Sequence Variants of a Two-Helix Contact Surface against a Kre9/Knh1-like Protein

The target is the yeast cell wall synthesis Kre9/Knh1-like N-terminal domain-containing protein from Polyporales.

Target sequence: MRSVAALLTFAVSAFAYSVTEPSNPTVWTNGDSTEVVSWTKVVTDPANFTIVLVNQHVDPPTQQVLATLVDGSMGSVAVIAPRAVAGQRYQVNLVQDAQHLDSILAQSGEFTITN

Starting binder, the first parent: SEEEEREIVEETAQILADIVERYKEEGVTPKRRAALIEFYENQAESFRRSGMSERLLRRFAELFRRLMEELQ

Predicted complex (target, then binder):
Amino acid sequence: MRSVAALLTFAVSAFAYSVTEPSNPTVWTNGDSTEVVSWTKVVTDPANFTIVLVNQHVDPPTQQVLATLVDGSMGSVAVIAPRAVAGQRYQVNLVQDAQHLDSILAQSGEFTITN
Amino acid sequence: SEEEEREIVEETAQILADIVERYKEEGVTPKRRAALIEFYENQAESFRRSGMSERLLRRFAELFRRLMEELQ
Repeated sequence: MRSVAALLTFAVSAFAYSVTEPSNPTVWTNGDSTEVVSWTKVVTDPANFTIVLVNQHVDPPTQQVLATLVDGSMGSVAVIAPRAVAGQRYQVNLVQDAQHLDSILAQSGEFTITN
Repeated sequence: SEEEEREIVEETAQILADIVERYKEEGVTPKRRAALIEFYENQAESFRRSGMSERLLRRFAELFRRLMEELQ
């Protein structure tokens, strides 16, 4: 029973993870070998998460796991952007684990994937 | 649990396998090989820091070694 006031309903996250890359000006290039995902955490956040590339603004919506069981204390990791349709409004989700893709710990700003 | 750890290893290996298949279709370059190695090293380190068993860490290494052989 959280007394998270309405003023806290949009707090940073259920914990405090925050995705710092990708962000709005970020452009991932299909055909590039690596892309960076970076974040901040606080000591009380879960130790691990799964990284998921999502786009909720296309039909059908897409989601793809980029890395599992990532150590949150690393602060950043290189992933290989999988084959994705070039487009805008992509986001990265940090989720509790691959079996719970809707248990979102943090979500990046929207960014672009180009060819 | 060990079953959960096995599932994580298998899922991560599948991510790598899908990328390997893509690279085989598009072309294997030194940059792409390096990217796969970096991804593997990061994931293996994360697994180890998370306390994954040595048996599963060795399984993951063997799966990756076989995938890299497919690129030859």

Every structure and every outcome described here is computed by a predictive model; none has been measured in the laboratory.

1. The first variant carries p.Gln43Glu, in helix 2 of the binder. In the parent, the side chain of Gln43 hydrogen-bonds to the backbone of the target's Thr68, in a loop. Predicted affinity decreases sharply, and the parent is retained. The model no longer settles on a trustworthy arrangement of the two proteins, so no new contacts can be read. Glutamate is close to glutamine in size but negatively charged, and that charge may be what disturbs this polar contact.

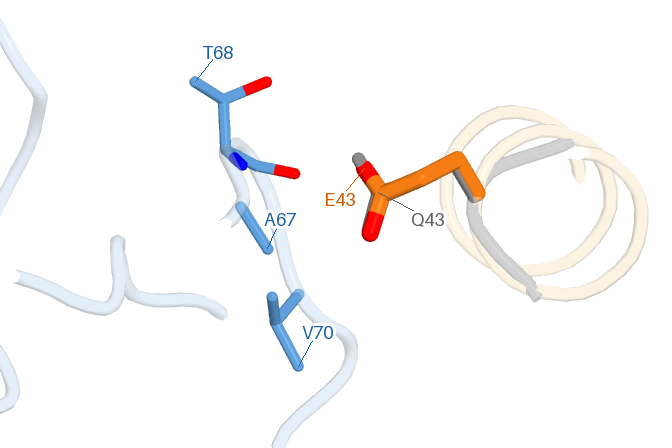
Close-up of p.Gln43Glu laid onto the parent's pose, with the old side chain in gray, the new one in orange and the target's Ala67, Thr68 and Val70 in blue. Only one of the repeated predictions is pictured each time, with dashes for its possible hydrogen bonds; the text follows the consensus of the predictions, so the two can differ.

2. The next replacement is p.Phe47His, also in helix 2. Phe47 rests against the target's Leu69, a nonpolar loop residue. The modelled interface deteriorates severely, and Phe47 stays. With histidine, the binder has no reliably predicted position on the target. A plausible reason is polarity: histidine is smaller and more polar than phenylalanine, and so a poorer partner for leucine.

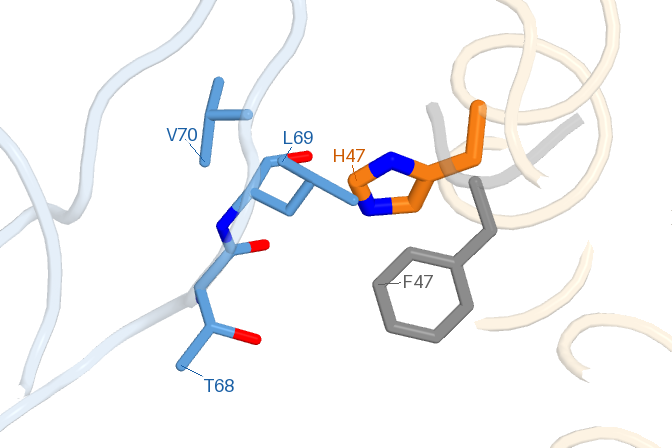
Close-up of p.Phe47His laid onto the parent's pose, showing the target's Thr68, Leu69 and Val70.

3. Four replacements come together in p.Ile19Lys + p.Phe39Leu + p.Ser46Phe + p.Ser50Asp. Ile19, in helix 1, packs against the target's Ile80. The other three lie in helix 2: Phe39 covers Ala67, Val79 and Ile80; Ser46 hydrogen-bonds to the backbone of Asp71; and Ser50 hydrogen-bonds to Asn48 while touching Leu69. The variant falls far below the parent in predicted affinity and is dropped. Its pose is too uncertain to show what the new side chains do. Placing a charged lysine where isoleucine met a nonpolar residue probably hurts, but the four effects cannot be separated.

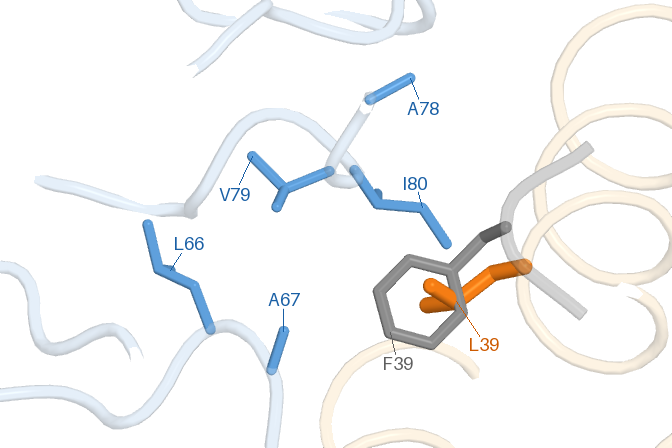
Close-up of p.Phe39Leu, with the target's Leu66, Ala67, Ala78, Val79 and Ile80.

4. Here p.Phe39Arg is tested alone. Phe39 still lies over Ala67 and Val79, which belong to target strands, and over Ile80 in the adjoining loop. A large drop in predicted affinity follows, and the parent keeps its phenylalanine. Once more the model offers no dependable placement of the binder. Arginine is long enough to reach the target but carries a positive charge, which likely suits these nonpolar neighbors badly.

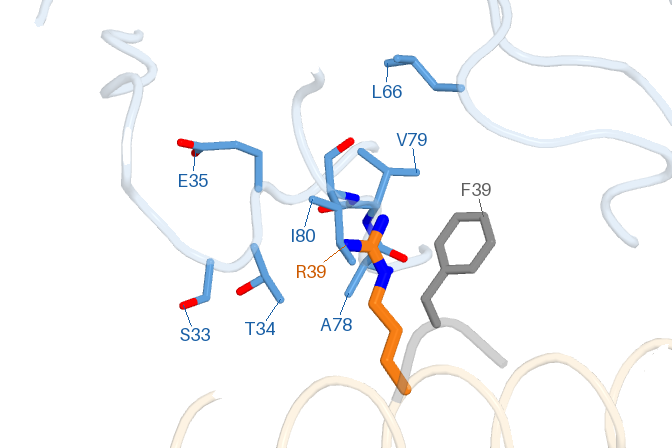
Close-up of p.Phe39Arg laid onto the parent's pose, with the target's Ser33, Thr34, Glu35, Leu66, Ala78, Val79 and Ile80.

5. The variant p.Glu7Arg changes a residue near the start of helix 1. Glu7 only grazes the target's Gln99, a loop residue. Predicted affinity increases clearly, and p.Glu7Arg is carried forward in the new parent. Arg7 now packs against Gln99, while the neighboring Glu11 loses its packing on Thr68. The longer arginine side chain probably accounts for the fuller contact with Gln99.

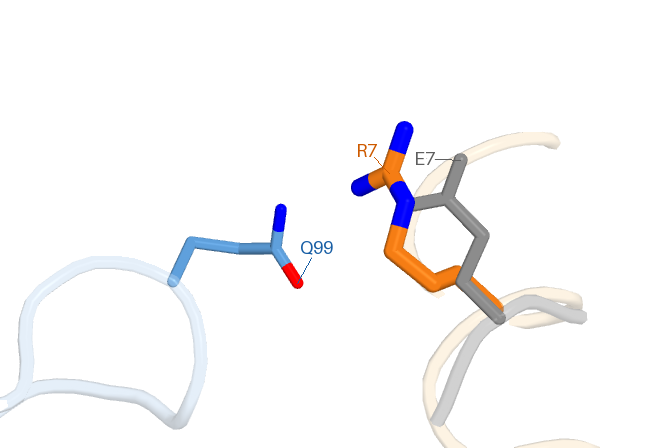
Close-up of p.Glu7Arg, with the target's Gln99.

6. The replacement p.Gln43Glu returns, now in the parent containing Arg7. Gln43 again hydrogen-bonds to the backbone of Thr68. This time predicted affinity is essentially unchanged, and the parent stands. Glu43 makes only light contact with Ala67, Thr68, Leu69 and Val70, and the hydrogen bond is gone. Elsewhere, the binder's Glu4 comes near the target's Asp97, which has the same charge, while Arg22 is no longer close to the like-charged Arg83. The contacts do not explain why this replacement is tolerated here but not in the starting design.

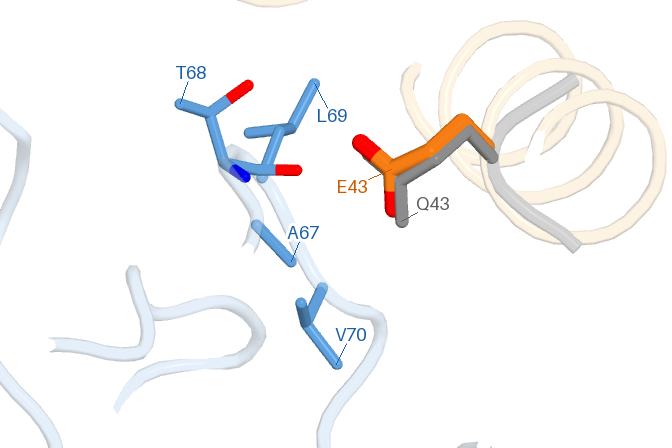
Close-up of p.Gln43Glu in the parent with Arg7, showing the target's Ala67, Thr68, Leu69 and Val70.

7. In p.Glu11Asp, a helix 1 residue is shortened. Glu11 lightly touches Thr68, Ala98 and Gln99, all in target loops. The modelled interface neither improves nor deteriorates appreciably, so Glu11 remains. Asp11 keeps the slight contacts with Thr68 and Gln99 but not the one with Ala98. Since the charge is preserved and the original contact was weak, a small effect is unsurprising.

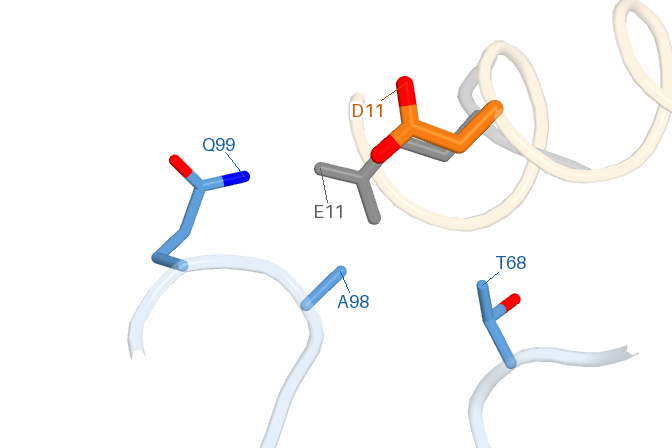
Close-up of p.Glu11Asp, with the target's Thr68, Ala98 and Gln99.

8. The variant p.Ser50Arg replaces a small side chain in helix 2 with a long one. In the current parent, Ser50 makes only slight contact with Leu69. The modelled interface improves plainly, and Arg50 joins Arg7 in the parent. Arg50 packs against Leu69, where serine hardly reached. Its greater size is the likely source of this added contact.

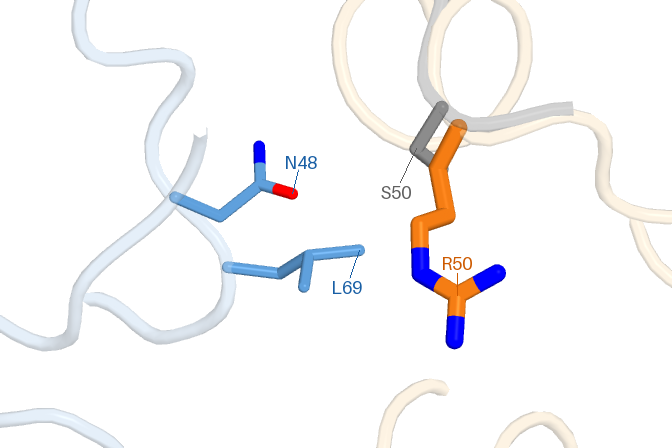
Close-up of p.Ser50Arg, with the target's Asn48 and Leu69.

9. The replacement p.Tyr23Ser removes an aromatic ring from helix 1. Tyr23 has light contact with the target's Ser33 and Ile80, both in loops. Predicted affinity nevertheless falls steeply, and Tyr23 is kept. Ser23 has no lasting contact with the target. Ile15 gains packing on Leu66 and Arg22 on Pro82, but Phe39 loses its packing on Ile80. Serine is probably too small to fill the tyrosine's place, although the modest contacts of Tyr23 alone would not predict so large a loss.

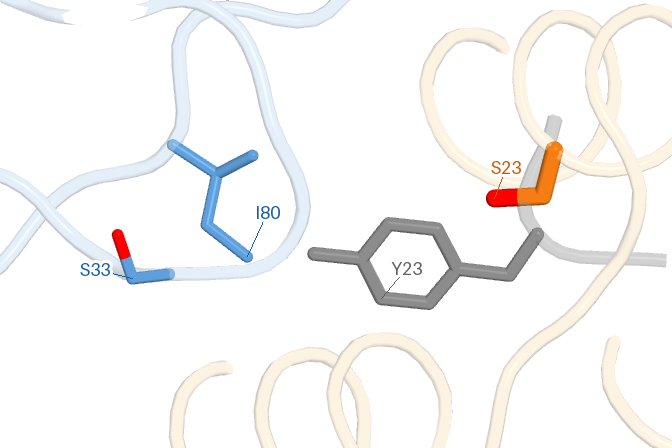
Close-up of p.Tyr23Ser, with the target's Ser33 and Ile80.

10. Another combination follows: p.Glu11Leu + p.Arg22Lys + p.Lys31Ala + p.Arg32Leu. In helix 1, Glu11 brushes Thr68, Ala98 and Gln99, while Arg22 packs on Arg83 and hydrogen-bonds to the backbone of Ala81. In helix 2, Lys31 lightly touches Ser33, and Arg32 does the same with Gly31 and Ser33. The variant is predicted to bind far more weakly than the parent, which remains in place. Leu11 packs on Thr68; Lys22 packs on Arg83 and hydrogen-bonds to the backbones of Pro82 and Arg83; Ala31 still only grazes Ser33; and the backbone of Leu32 hydrogen-bonds to Ser33. Tyr23, Leu36 and Gln43 also gain contacts, with Arg83, Ile80 and Thr68 respectively, whereas Ile8 loses its packing on Leu69. That loss may contribute, but the contacts as a whole do not account for the result.

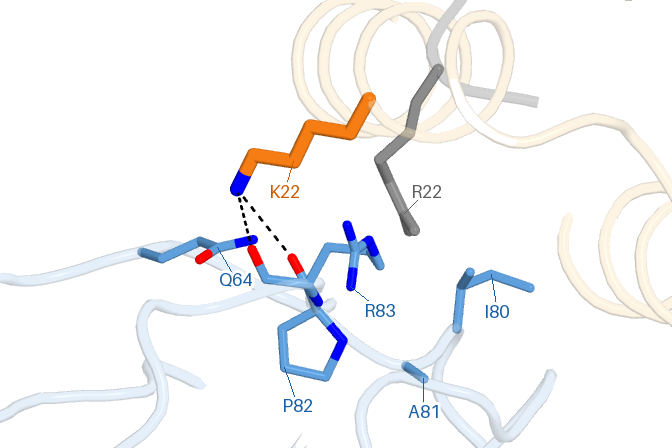
Close-up of p.Arg22Lys, with the target's Gln64, Ile80, Ala81, Pro82 and Arg83.

11. Next, p.Arg22Tyr is tried by itself. Arg22 packs on the target's Arg83 and hydrogen-bonds to the backbone of Ala81. Predicted affinity decreases, though less drastically than in the preceding variant, and Arg22 is retained. Tyr22 packs on both Pro82 and Arg83, and Glu25 gains a salt bridge with Arg83, but the hydrogen bond to Ala81 disappears. Losing that polar contact may outweigh the gains in this parent.

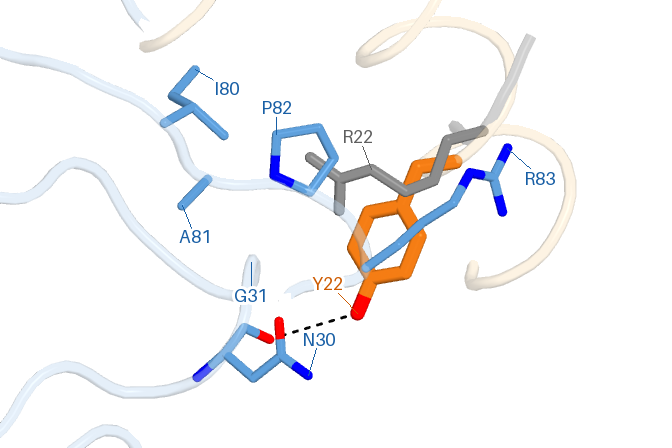
Close-up of p.Arg22Tyr as a single replacement, with the target's Asn30, Gly31, Ile80, Ala81, Pro82 and Arg83.

12. The combination p.Ile19Arg + p.Arg32Ala + p.Leu36Tyr + p.Arg50Phe spans both helices. Ile19 packs on Ile80, Arg32 lightly touches Gly31 and Ser33, Leu36 just reaches Ile80, and Arg50 lies against Leu69. The modelled interface deteriorates, and none of the four replacements is kept. Yet Arg19 still packs on Ile80 and adds hydrogen bonds to Gln64 and the backbone of Ala81. Tyr36 packs on Ile80; Phe50 covers Ala47, Asn48, Leu69 and Asp71; Ala32 merely grazes Ser33; and Ile15 gains Leu66. These contacts leave the decline unexplained: more contact does not guarantee a better prediction.

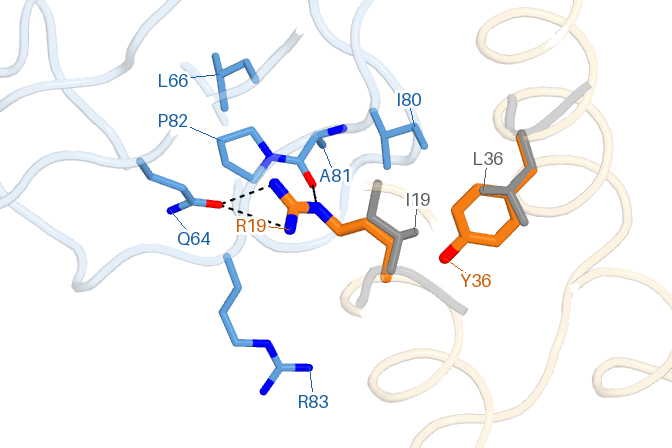
Close-up of p.Ile19Arg and p.Leu36Tyr, with the target's Gln64, Leu66, Ile80, Ala81, Pro82 and Arg83.

13. In p.Ile19Asp, the same helix 1 position is changed alone. Ile19 packs on the target's nonpolar Ile80. The predicted loss of affinity is large, and isoleucine stays in the parent. Asp19 still packs on Ile80, and Arg32 gains a hydrogen bond to the backbone of Gly31. Contact is therefore maintained, but its character changes: a short, negatively charged side chain is probably a poor match for isoleucine.

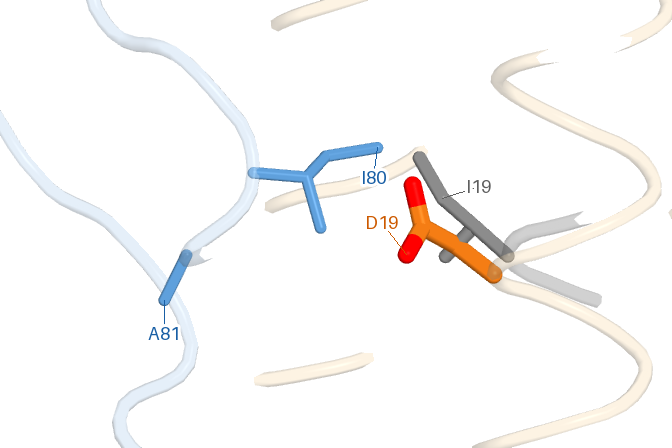
Close-up of p.Ile19Asp, with the target's Ile80 and Ala81.

14. The replacement at position 22 reappears in p.Arg22Tyr + p.Ala35Gly + p.Asn42Gln + p.Arg50Asn. Arg22 has its contacts with Ala81 and Arg83; in helix 2, Ala35 packs on Ser33, Asn42 on Met74 and Arg50 on Leu69. Predicted affinity increases clearly, and all four replacements enter the new parent alongside Arg7. Tyr22 packs on Pro82 and Arg83, and Gly35 only skims Ser33, Thr34 and Ile80. Gln42 packs on Val77 and Ala78 and hydrogen-bonds to the latter's backbone, while Asn50 packs on Asn48 and Leu69 and hydrogen-bonds to Asn48. Ile19 gains Pro82, Glu25 a salt bridge with Arg83, and Glu38 packing on Ala78; Phe39 loses Ile80. Since p.Arg22Tyr alone is unfavorable in the previous parent, the gain probably depends on its companions, but which of them matter is unresolved.

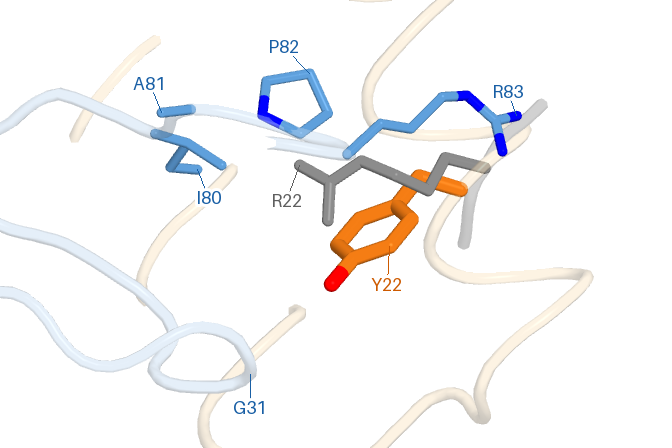
Close-up of p.Arg22Tyr within the four-replacement variant, with the target's Gly31, Ile80, Ala81, Pro82 and Arg83.

15. The variant p.Glu38Gln removes a negative charge from helix 2. Glu38 packs on the target's Ala78, a strand residue. Predicted affinity stays about level, and the parent is unchanged. Gln38 also packs on Ala78, and Ile15 gains contact with Leu66. The similar size of the two side chains likely explains the preserved packing; the charge seems to matter little here.

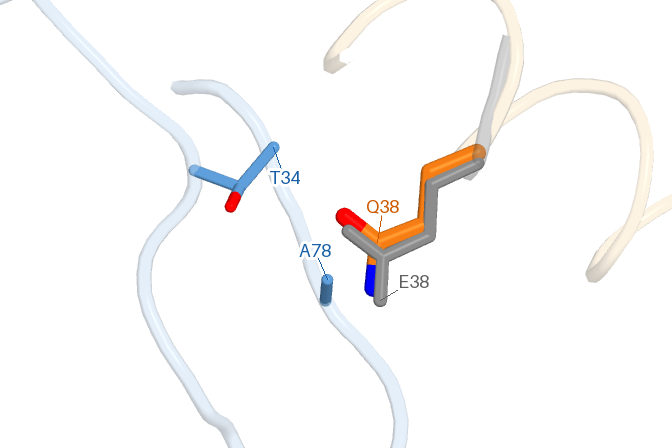
Close-up of p.Glu38Gln, with the target's Thr34 and Ala78.

16. All four replacements in p.Gly35Ala + p.Glu41Arg + p.Gln42Asn + p.Phe47Trp fall in helix 2. Gly35 skims Ser33, Thr34 and Ile80; Glu41 has no lasting contact; Gln42 packs on Val77 and Ala78 and hydrogen-bonds to the backbone of Ala78; and Phe47 packs on Leu69. The modelled interface deteriorates severely, leaving the parent as it was. Ala35 packs on Ser33, Arg41 remains without steady contact, Asn42 keeps only Val77, and Trp47 still packs on Leu69. Lys31 and Arg32 both engage Asp32, the latter through a salt bridge, and Glu38 hydrogen-bonds to Thr34. The shorter Asn42 loses a polar contact, which may hurt, but the bulkier Trp47 could be equally responsible.

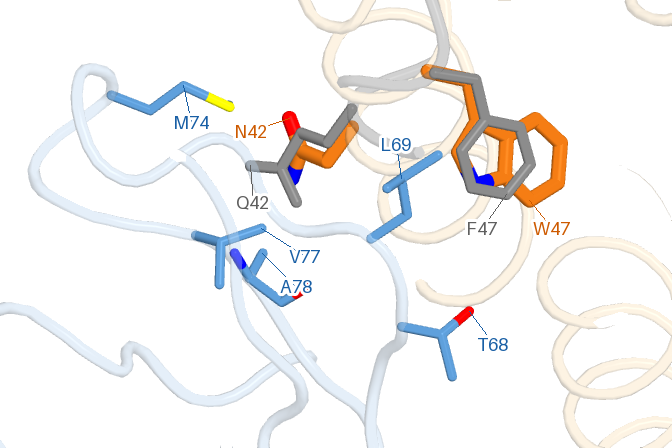
Close-up of p.Gln42Asn and p.Phe47Trp, with the target's Thr68, Leu69, Met74, Val77 and Ala78.

17. The last combination is p.Ile8Val + p.Glu21Gln + p.Glu25Ile + p.Ser46His. In helix 1, Ile8 packs on Leu69, Glu21 grazes Arg83, and Glu25 forms a salt bridge with Arg83. In helix 2, Ser46 hydrogen-bonds to the backbones of Leu69 and Asp71. Predicted affinity drops heavily, and none of these replacements is adopted. Val8 still packs on Leu69, but Gln21 and Ile25 have no steady contact. His46 packs on Val70, Asp71, Met74 and Val77 and keeps the hydrogen bond to Asp71. Arg32 gains a salt bridge with Asp32 and Phe39 recovers Ile80, while Gln42 loses Val77 and Asn50 loses its packing on Asn48. Uncharged Ile25 cannot pair with Arg83, a likely cost, though not necessarily the main one.

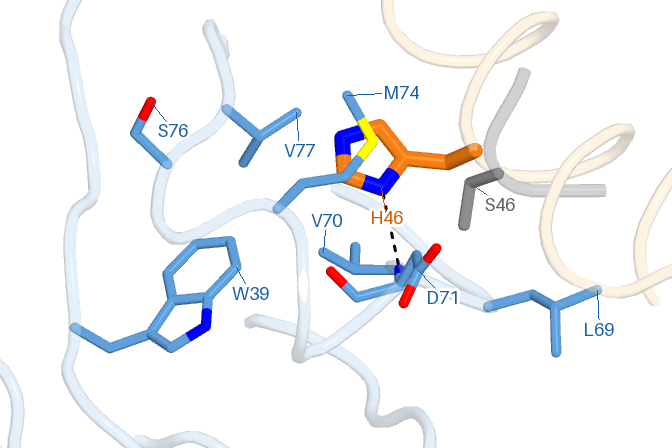
Close-up of p.Ser46His, with the target's Trp39, Leu69, Val70, Asp71, Met74, Ser76 and Val77.

The overall best is therefore the last parent, which carries p.Glu7Arg, p.Arg22Tyr, p.Ala35Gly, p.Asn42Gln and p.Ser50Asn relative to the starting design and has a far higher predicted affinity: SEEEERRIVEETAQILADIVEYYKEEGVTPKRRAGLIEFYEQQAESFRRNGMSERLLRRFAELFRRLMEELQ

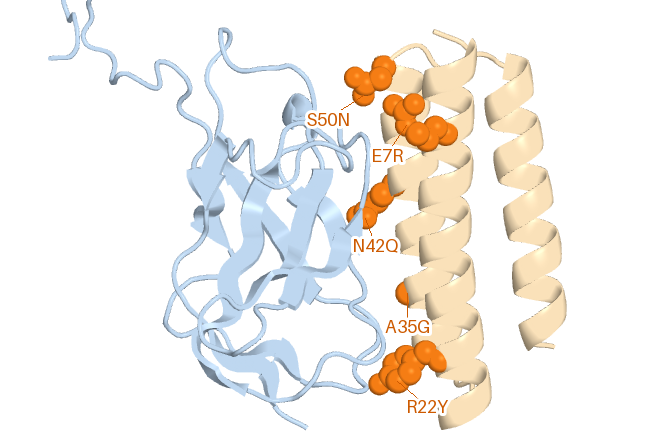
The whole final complex, with the target in pale blue, the binder in pale orange and the side chains that differ from the start as orange spheres.

What this target wants from a binder, as far as the predictions show, is a nonpolar core with selected polar contacts around it. At position 39 they favor phenylalanine over Ala67 and Val79: arginine alone fares badly, as does a group containing leucine. At position 47 they favor phenylalanine against Leu69; histidine fails alone, and tryptophan appears only in a failing group. Position 19 calls for a nonpolar side chain facing Ile80 and Pro82. Aspartate is strongly disfavored there, and both groups carrying lysine or arginine lose. Tyr23 is also worth keeping, since serine is costly.

Around this core, Arg7 is favored beside Gln99. Position 50 accepts more than one solution: arginine improves on serine alone, and asparagine belongs to a better group. Tyr22 and Gln42 also belong to that group, but tyrosine at 22 is unfavorable alone in an earlier parent, so its value appears to depend on context. Glu25 offers a charge partner for Arg83, and Ser46 a small polar contact with the Leu69 and Asp71 backbones; replacements at both occur only in losing groups, so their individual importance is unproven. Positions 11 and 38 tolerate the conservative changes tested alone, whereas glutamate at 43 is tolerated in one parent and harmful in another. Above all, the predictions advise against placing charge in the nonpolar core, and against judging a variant by the extent of its contacts alone.